Engineer: The target is a DUF1508 domain-containing protein from Flavobacteriia: MSAFIISKRINDEYKFEFTSRRGKVIFTSNNFELKFECEDEIEFLKATVGDAVFLKFKSSRGKFFFRLIIHDKEMAISRKYTTQLLLQKGIDEIIKYASKSEILDFSNNDFTFFDDLEQEQ

The starting antibody Fv is: VH: EVQLVQSGAEVKKPGESLKISCKGSGYTFTFGPIGWVRQMPGKGLEWMGDIGPSSLKPYYSEKFKVQVTISADKSISTAYLQWSSLKASDTAMYYCARASRSQGQAYAYWGQGTLVTVSS VL: DIVMTQTPLSLSVTPGQPASISCRSSQSLDQYIFIGYVHWYLQKPGQSPQLLIYEVSNRYEGVPDRFSGSGSGTDFTLKISRVEAEDVGVYYCMQTLQRPYTFGQGTKVEIK

Predicted structure:
Amino acid sequence: MSAFIISKRINDEYKFEFTSRRGKVIFTSNNFELKFECEDEIEFLKATVGDAVFLKFKSSRGKFFFRLIIHDKEMAISRKYTTQLLLQKGIDEIIKYASKSEILDFSNNDFTFFDDLEQEQ
Amino acid sequence: EVQLVQSGAEVKKPGESLKISCKGSGYTFTFGPIGWVRQMPGKGLEWMGDIGPSSLKPYYSEKFKVQVTISADKSISTAYLQWSSLKASDTAMYYCARASRSQGQAYAYWGQGTLVTVSS
Amino acid sequence: DIVMTQTPLSLSVTPGQPASISCRSSQSLDQYIFIGYVHWYLQKPGQSPQLLIYEVSNRYEGVPDRFSGSGSGTDFTLKISRVEAEDVGVYYCMQTLQRPYTFGQGTKVEIK
Repeated sequence: MSAFIISKRINDEYKFEFTSRRGKVIFTSNNFELKFECEDEIEFLKATVGDAVFLKFKSSRGKFFFRLIIHDKEMAISRKYTTQLLLQKGIDEIIKYASKSEILDFSNNDFTFFDDLEQEQ
Repeated sequence: EVQLVQSGAEVKKPGESLKISCKGSGYTFTFGPIGWVRQMPGKGLEWMGDIGPSSLKPYYSEKFKVQVTISADKSISTAYLQWSSLKASDTAMYYCARASRSQGQAYAYWGQGTLVTVSS
Repeated sequence: DIVMTQTPLSLSVTPGQPASISCRSSQSLDQYIFIGYVHWYLQKPGQSPQLLIYEVSNRYEGVPDRFSGSGSGTDFTLKISRVEAEDVGVYYCMQTLQRPYTFGQGTKVEIK
């Protein structure tokens, strides 16, 4: 099932990720100093995803990603996809499910350290 | 079937107020903002602004920012364009259109247009 | 604001002949994105505009394959391989990269 995942980085900042029904990250938020800012941003995104704009990019290494924009604010950046079709499936999953997805808080969990070690693209 | 049905033609005098409507029916998950587009007689299309279906926050082209108000009522799936004081130069056809979030915000669905005539 | 400039503004075509319409933006629409946010519409006489091409080159559902779009950077083109009587009207390009969204001035296509 698709979900928002809150985690805490090694630098004590918070982020959220949106995951597909298969558990793969679709996009990652900016960092937040306080958890409630992170939680508020998730609720704002869920309430306003109907207003979302998905700007589609190609990296220098030939992979595809999008930036999620709501009301001229960049909310998140997607993971890199190998094909345009996979990128579009990620976009459509957000459009279909983000407003109804659960929020899972892992910010007090040991897995926060592993996040920082594995997030280099 | 997705449709946008606009309110009927209007004949007005300068200084009068007006509120025209754009009612949507049908649904697709790709729906994005509803935009308003002006076409003056014999002229091209001009983007006036849009309104997001979730937040109901309008965005205005600078040219139209103080001339019109864009609003919506979610409960009846209707967007509005209104003037507090019409001018003869507001004589035009006004279209509403629905953006597709999956297709780069292209306007995939258009209303039939509302002709507004402002004359003494 | 991004200005979209169409050429020509008017085009008179013999039936069955090709037509080409150019749209130039005042700034690049895909320098850092992989697909330009340029769309093409046809407004037939007395009708609302209808979507033909979205994101530079994708034909909208029901649009005949004689219509094609191409381009990158600041230069975008709509081509009609064989103009038919039903293709008469005014063609508009539009950018949706950033607000305010903007249309080109339009290109009137007529049959000779």

How does it sit?

Analyst: Every structure and binding effect described here is computed rather than measured. Numbering runs sequentially along each chain, and residues labelled heavy or light belong to the antibody.

The heavy loops surround target Thr48 to Val53, reaching His71 and the helix bearing Asp92 and Ile95. Light CDR1 follows the target strand from Phe54 to Lys58, while light Glu55 forms a salt bridge with target Lys56.

Engineer: What does heavy p.Ser54Val do?

Analyst: The serine rests against target Thr48 and Gly50, hydrogen-bonding to Gly50 and Asp51. The mutant ranks worse and is dropped. Its placement is uncertain, but valine's branched, nonpolar side chain may suit this polar spot poorly.

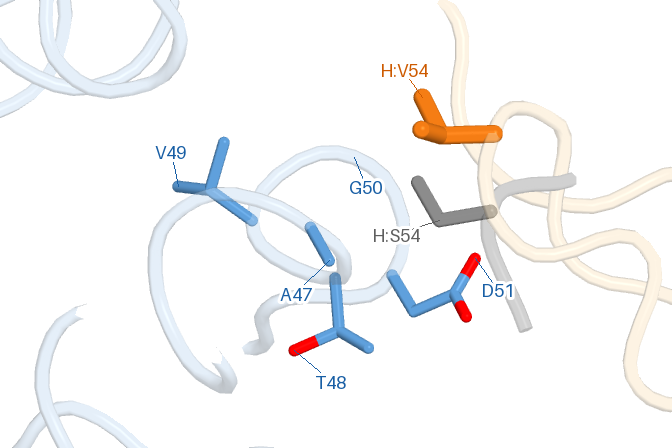
Heavy p.Ser54Val, with the old side chain gray, the new one orange and target Ala47 to Asp51 blue. Each close-up shows one of several predicted models, with close polar atoms joined by dashes; a bond that most other predictions lack is treated as absent in the text.

Engineer: And heavy p.Arg101Gln with light p.Phe34Ala?

Analyst: The arginine hydrogen-bonds to the target's Val49 backbone and touches Gly50 and Ile95. The phenylalanine lies against target Lys56 to Lys58, Phe64 and Gln84. Predicted affinity rises, making this the best design so far.

Glutamine bonds to the target backbone at Val49, Gly50 and Ala52 and adds packing against Phe54. Alanine has no stable contact, and heavy Phe29 loses its helix packing. The added hydrogen bonds may outweigh those losses, though neither substitution can be credited separately.

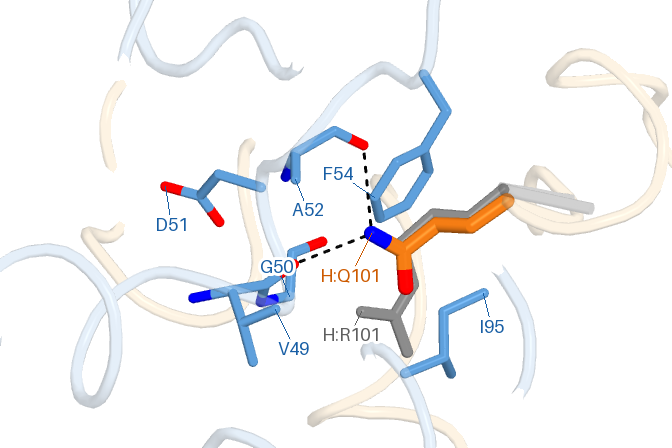
Heavy p.Arg101Gln beside target Val49 to Ala52, Phe54 and Ile95.

Engineer: Building on that pair, what about heavy p.Ser102Gln?

Analyst: The serine's backbone bonds to target Gln88. The ranking hardly moves, so serine stays. Glutamine hydrogen-bonds to target Asp92, touches Ile95 and bonds through its backbone to Lys56, perhaps an even exchange.

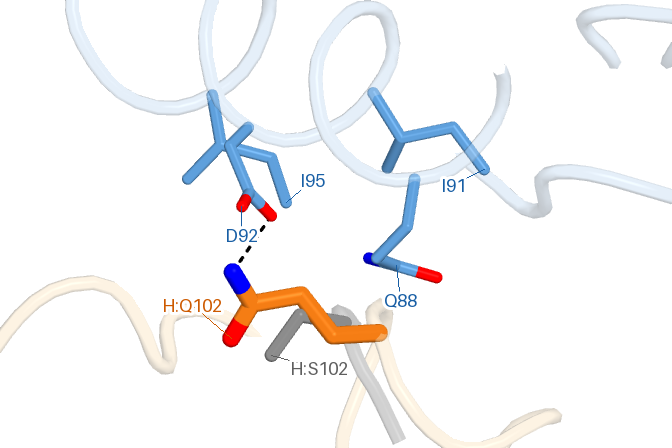
Heavy p.Ser102Gln with target Gln88, Ile91, Asp92 and Ile95.

Engineer: How about heavy p.Gln101Asn with light p.Ile33Phe?

Analyst: The glutamine holds the target backbone around Gly50, and the isoleucine leans on target Phe57. The calculation disfavors the pair, which is set aside. Asparagine loses the bond to target Val49 and the packing against Gly50 and Ile95, while phenylalanine only grazes the strand. The shorter amide may lack reach, but either substitution could be responsible.

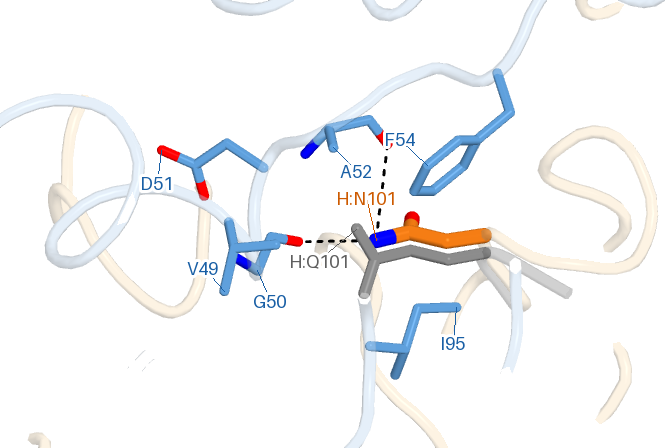
Heavy p.Gln101Asn beside target Val49 to Ala52, Phe54 and Ile95.

Engineer: What happens with light p.Tyr32Trp?

Analyst: The tyrosine only brushes target Phe57. Predicted affinity is about unchanged, and tyrosine remains. Tryptophan finds no lasting contact, so its larger ring seems to add nothing. Heavy Ser102 also loses its bond to target Gln88.

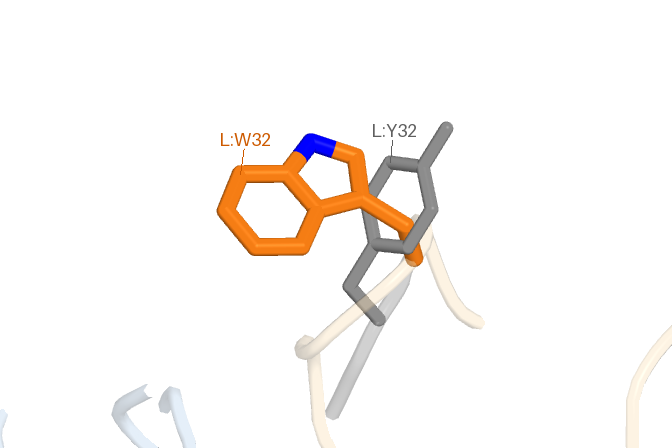
Light p.Tyr32Trp, with the old binder overlaid on the new pose.

Engineer: And heavy p.Pro53Asn with heavy p.Gln101Asp?

Analyst: Both original residues press against target Gly50, where the glutamine also bonds to the backbone. This mutant ranks far worse and is discarded. No reliable pose emerges. Aspartate cannot donate side-chain hydrogen bonds to backbone carbonyls, and removing proline may loosen the loop, but these possible costs cannot be separated.

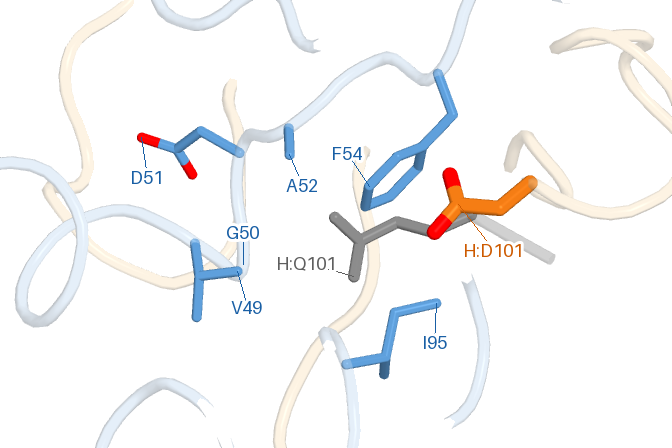
Heavy p.Gln101Asp with target Val49 to Ala52, Phe54 and Ile95.

Engineer: What about light p.Gln31Ile?

Analyst: The glutamine has no regular partner on the target. The calculation is indifferent, so it stays. Isoleucine has no partner either, which probably explains the tie. Elsewhere, light Tyr54 gains a bond to target Gln88, while heavy Ser55 and Ser102 lose theirs to target His71 and Gln88, respectively.

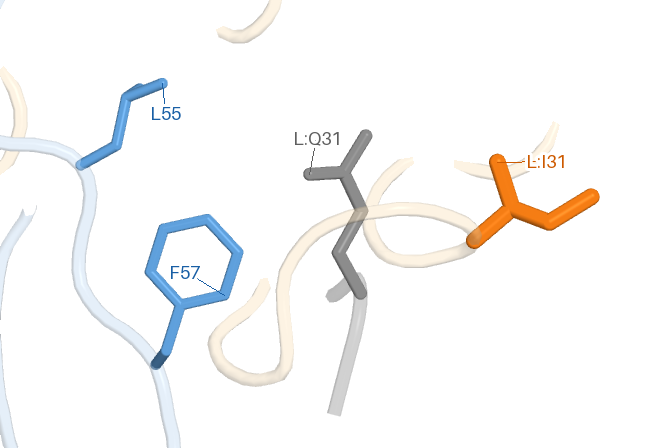
Light p.Gln31Ile near target Leu55 and Phe57.

Engineer: How does light p.Tyr32Glu fare?

Analyst: This replaces the ring skimming target Phe57. It ranks about level and is not kept. Glutamate skims the same residue, and those same heavy serine bonds disappear. With tryptophan also tolerated, this side chain appears to matter little.

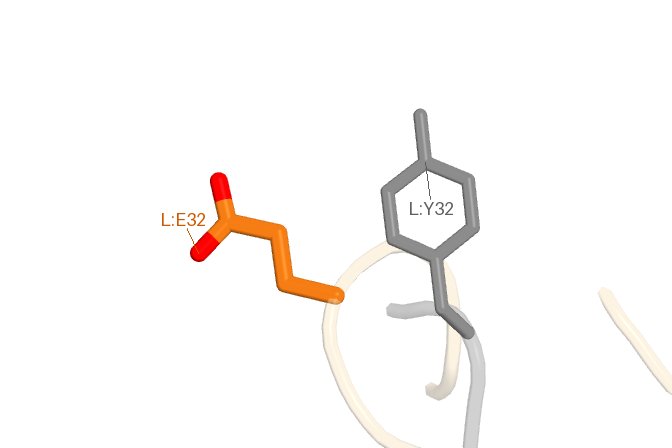
Light p.Tyr32Glu, with the old binder superimposed on the new pose.

Engineer: And light p.Ile33Met?

Analyst: The isoleucine sits against target Phe57. Predicted binding holds roughly steady, so the best design so far stands. Methionine makes a backbone-to-backbone hydrogen bond with target Lys58 and touches Ser60, possibly just offsetting the lost packing.

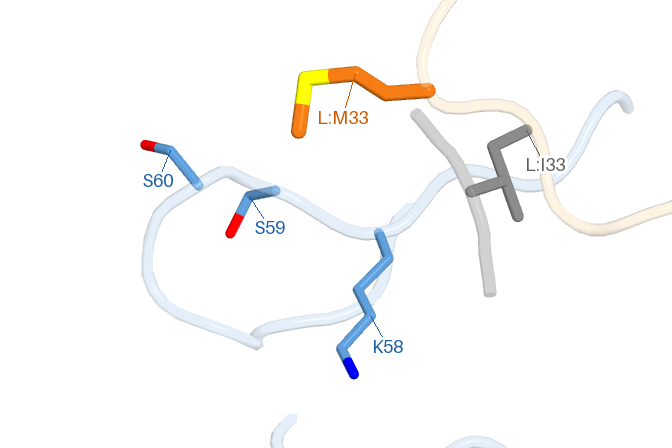
Light p.Ile33Met near target Lys58 to Ser60, with the old binder overlaid on the new pose.

Engineer: What does heavy p.Ser54Asn do?

Analyst: The serine touches target Thr48 and bonds to Gly50 and Asp51. The mutant ranks about the same, and serine is retained. Asparagine preserves those contacts, adds a bond to the target's Val49 backbone and nestles against Ala47 and Gly50. Given the valine result, a small polar side chain seems suitable, although the extra contacts bring no evident benefit.

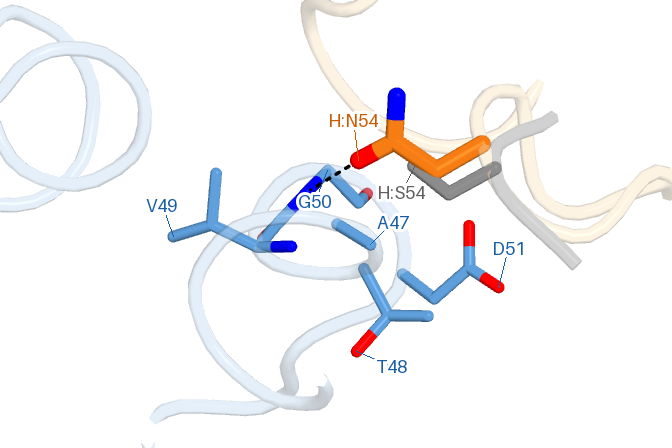
Heavy p.Ser54Asn beside target Ala47 to Asp51.

Engineer: How about heavy p.Gly32Leu with heavy p.Lys57His?

Analyst: The glycine bonds backbone to backbone with target Gly50, and the lysine lies against target His71. The pair is predicted to diminish binding and is dropped. Neither replacement keeps a stable contact. Leucine may obstruct the close backbone approach, and histidine may lack lysine's reach, but their shares are unknown.

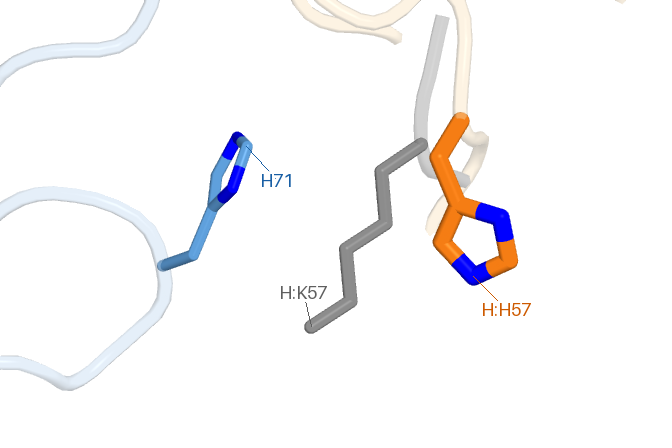
Heavy p.Lys57His with target His71.

Engineer: What happens with light p.Ile33Gly?

Analyst: This removes the side chain resting on target Phe57. The calculation favors it, and it becomes the best design so far. Glycine bonds backbone to backbone with target Lys58, while heavy Ser102 loses its bond to target Gln88. Methionine makes the same backbone bond without a gain, so that bond alone is no explanation. Glycine's small size or flexibility may let the loop settle with less strain.

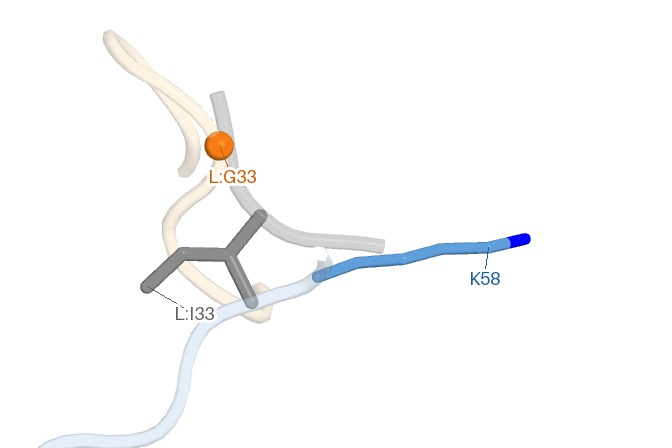
Light p.Ile33Gly near target Lys58, with the old binder overlaid on the new pose.

Engineer: With that glycine in place, what about heavy p.Gln103Tyr and light p.Glu55Asp?

Analyst: The glutamine grazes target Lys56 and Gln88, while the glutamate packs against that lysine and pairs with its charge. Predicted affinity falls, so neither is kept. Aspartate retains the salt bridge without the packing, and tyrosine only brushes the lysine. Heavy Gln101 and Ser102 also lose packing against target Gly50 and Ile91, respectively. Either the shorter acid or the bulkier ring could be loosening the fit.

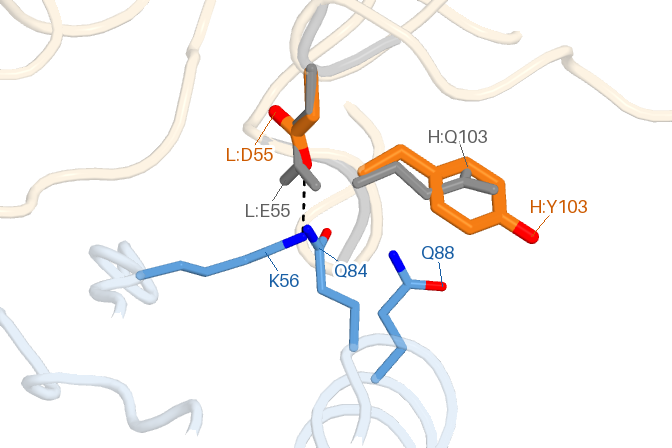
Light p.Glu55Asp and heavy p.Gln103Tyr with target Lys56, Gln84 and Gln88.

Engineer: And heavy p.Phe29Ile?

Analyst: In the best design so far, the phenylalanine touches target Asp92. The ranking is essentially unchanged, and phenylalanine stays. Isoleucine makes no persistent contact, suggesting that this packing contributes little.

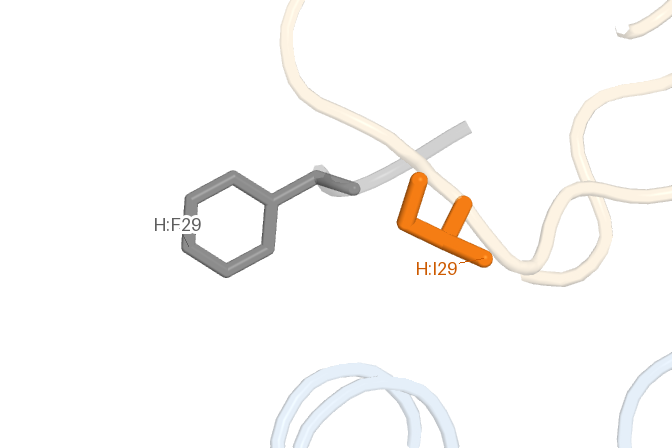
Heavy p.Phe29Ile, with the old binder superimposed on the new pose.

Engineer: How does heavy p.Ser55Gly fare?

Analyst: The serine hydrogen-bonds to target Asp51 and His71. The substitution is predicted to boost binding and is carried forward. Glycine itself has no firm contact, but its neighbors adjust. Heavy Ser54 gains a side-chain bond to target Asp51, giving up its contacts with Thr48 and Gly50, and heavy Leu56 and Lys57 settle against target His71. A more flexible turn may permit this rearrangement.

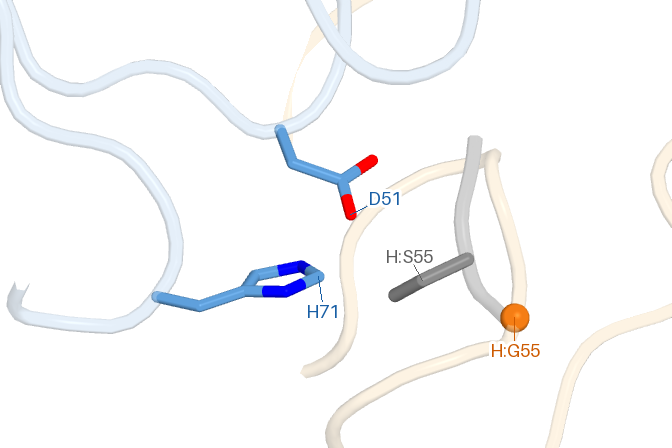
Heavy p.Ser55Gly beside target Asp51 and His71.

Engineer: Which design ranks best overall?

Analyst: The one combining heavy p.Ser55Gly and p.Arg101Gln with light p.Ile33Gly and p.Phe34Ala. It ranks far better than the start, with a confidently predicted interface.

Its sequence is: VH: EVQLVQSGAEVKKPGESLKISCKGSGYTFTFGPIGWVRQMPGKGLEWMGDIGPSGLKPYYSEKFKVQVTISADKSISTAYLQWSSLKASDTAMYYCARASQSQGQAYAYWGQGTLVTVSS VL: DIVMTQTPLSLSVTPGQPASISCRSSQSLDQYGAIGYVHWYLQKPGQSPQLLIYEVSNRYEGVPDRFSGSGSGTDFTLKISRVEAEDVGVYYCMQTLQRPYTFGQGTKVEIK

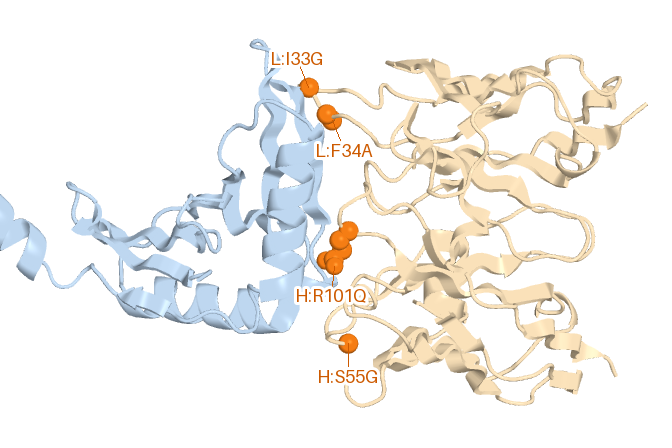
The final complex, with the target pale blue, the binder pale orange and side chains that differ from the start as orange spheres.

Engineer: What does this target want from a binder?

Analyst: The predictions favor a close fit to its exposed backbone. Around target Val49 to Ala52, that means glutamine's long, neutral amide at heavy 101, supported by heavy Gly32, Pro53 and Gln105, and a small polar residue at heavy 54. Glycine is favored at heavy 55, with heavy Leu56 and Lys57 covering target His71.

Along the target strand, they favor glycine at light 33, with light Ala34, Ile35 and Tyr37 supplying packing and backbone bonds, and light Glu55 meeting target Lys56.

They argue against valine at heavy 54. On the weaker evidence of paired substitutions, they also discourage shortening heavy Gln101 or light Glu55, replacing heavy Pro53 or Lys57, and adding bulk at heavy 32, heavy 103 or light 33. Extra contacts alone do not ensure better predicted binding.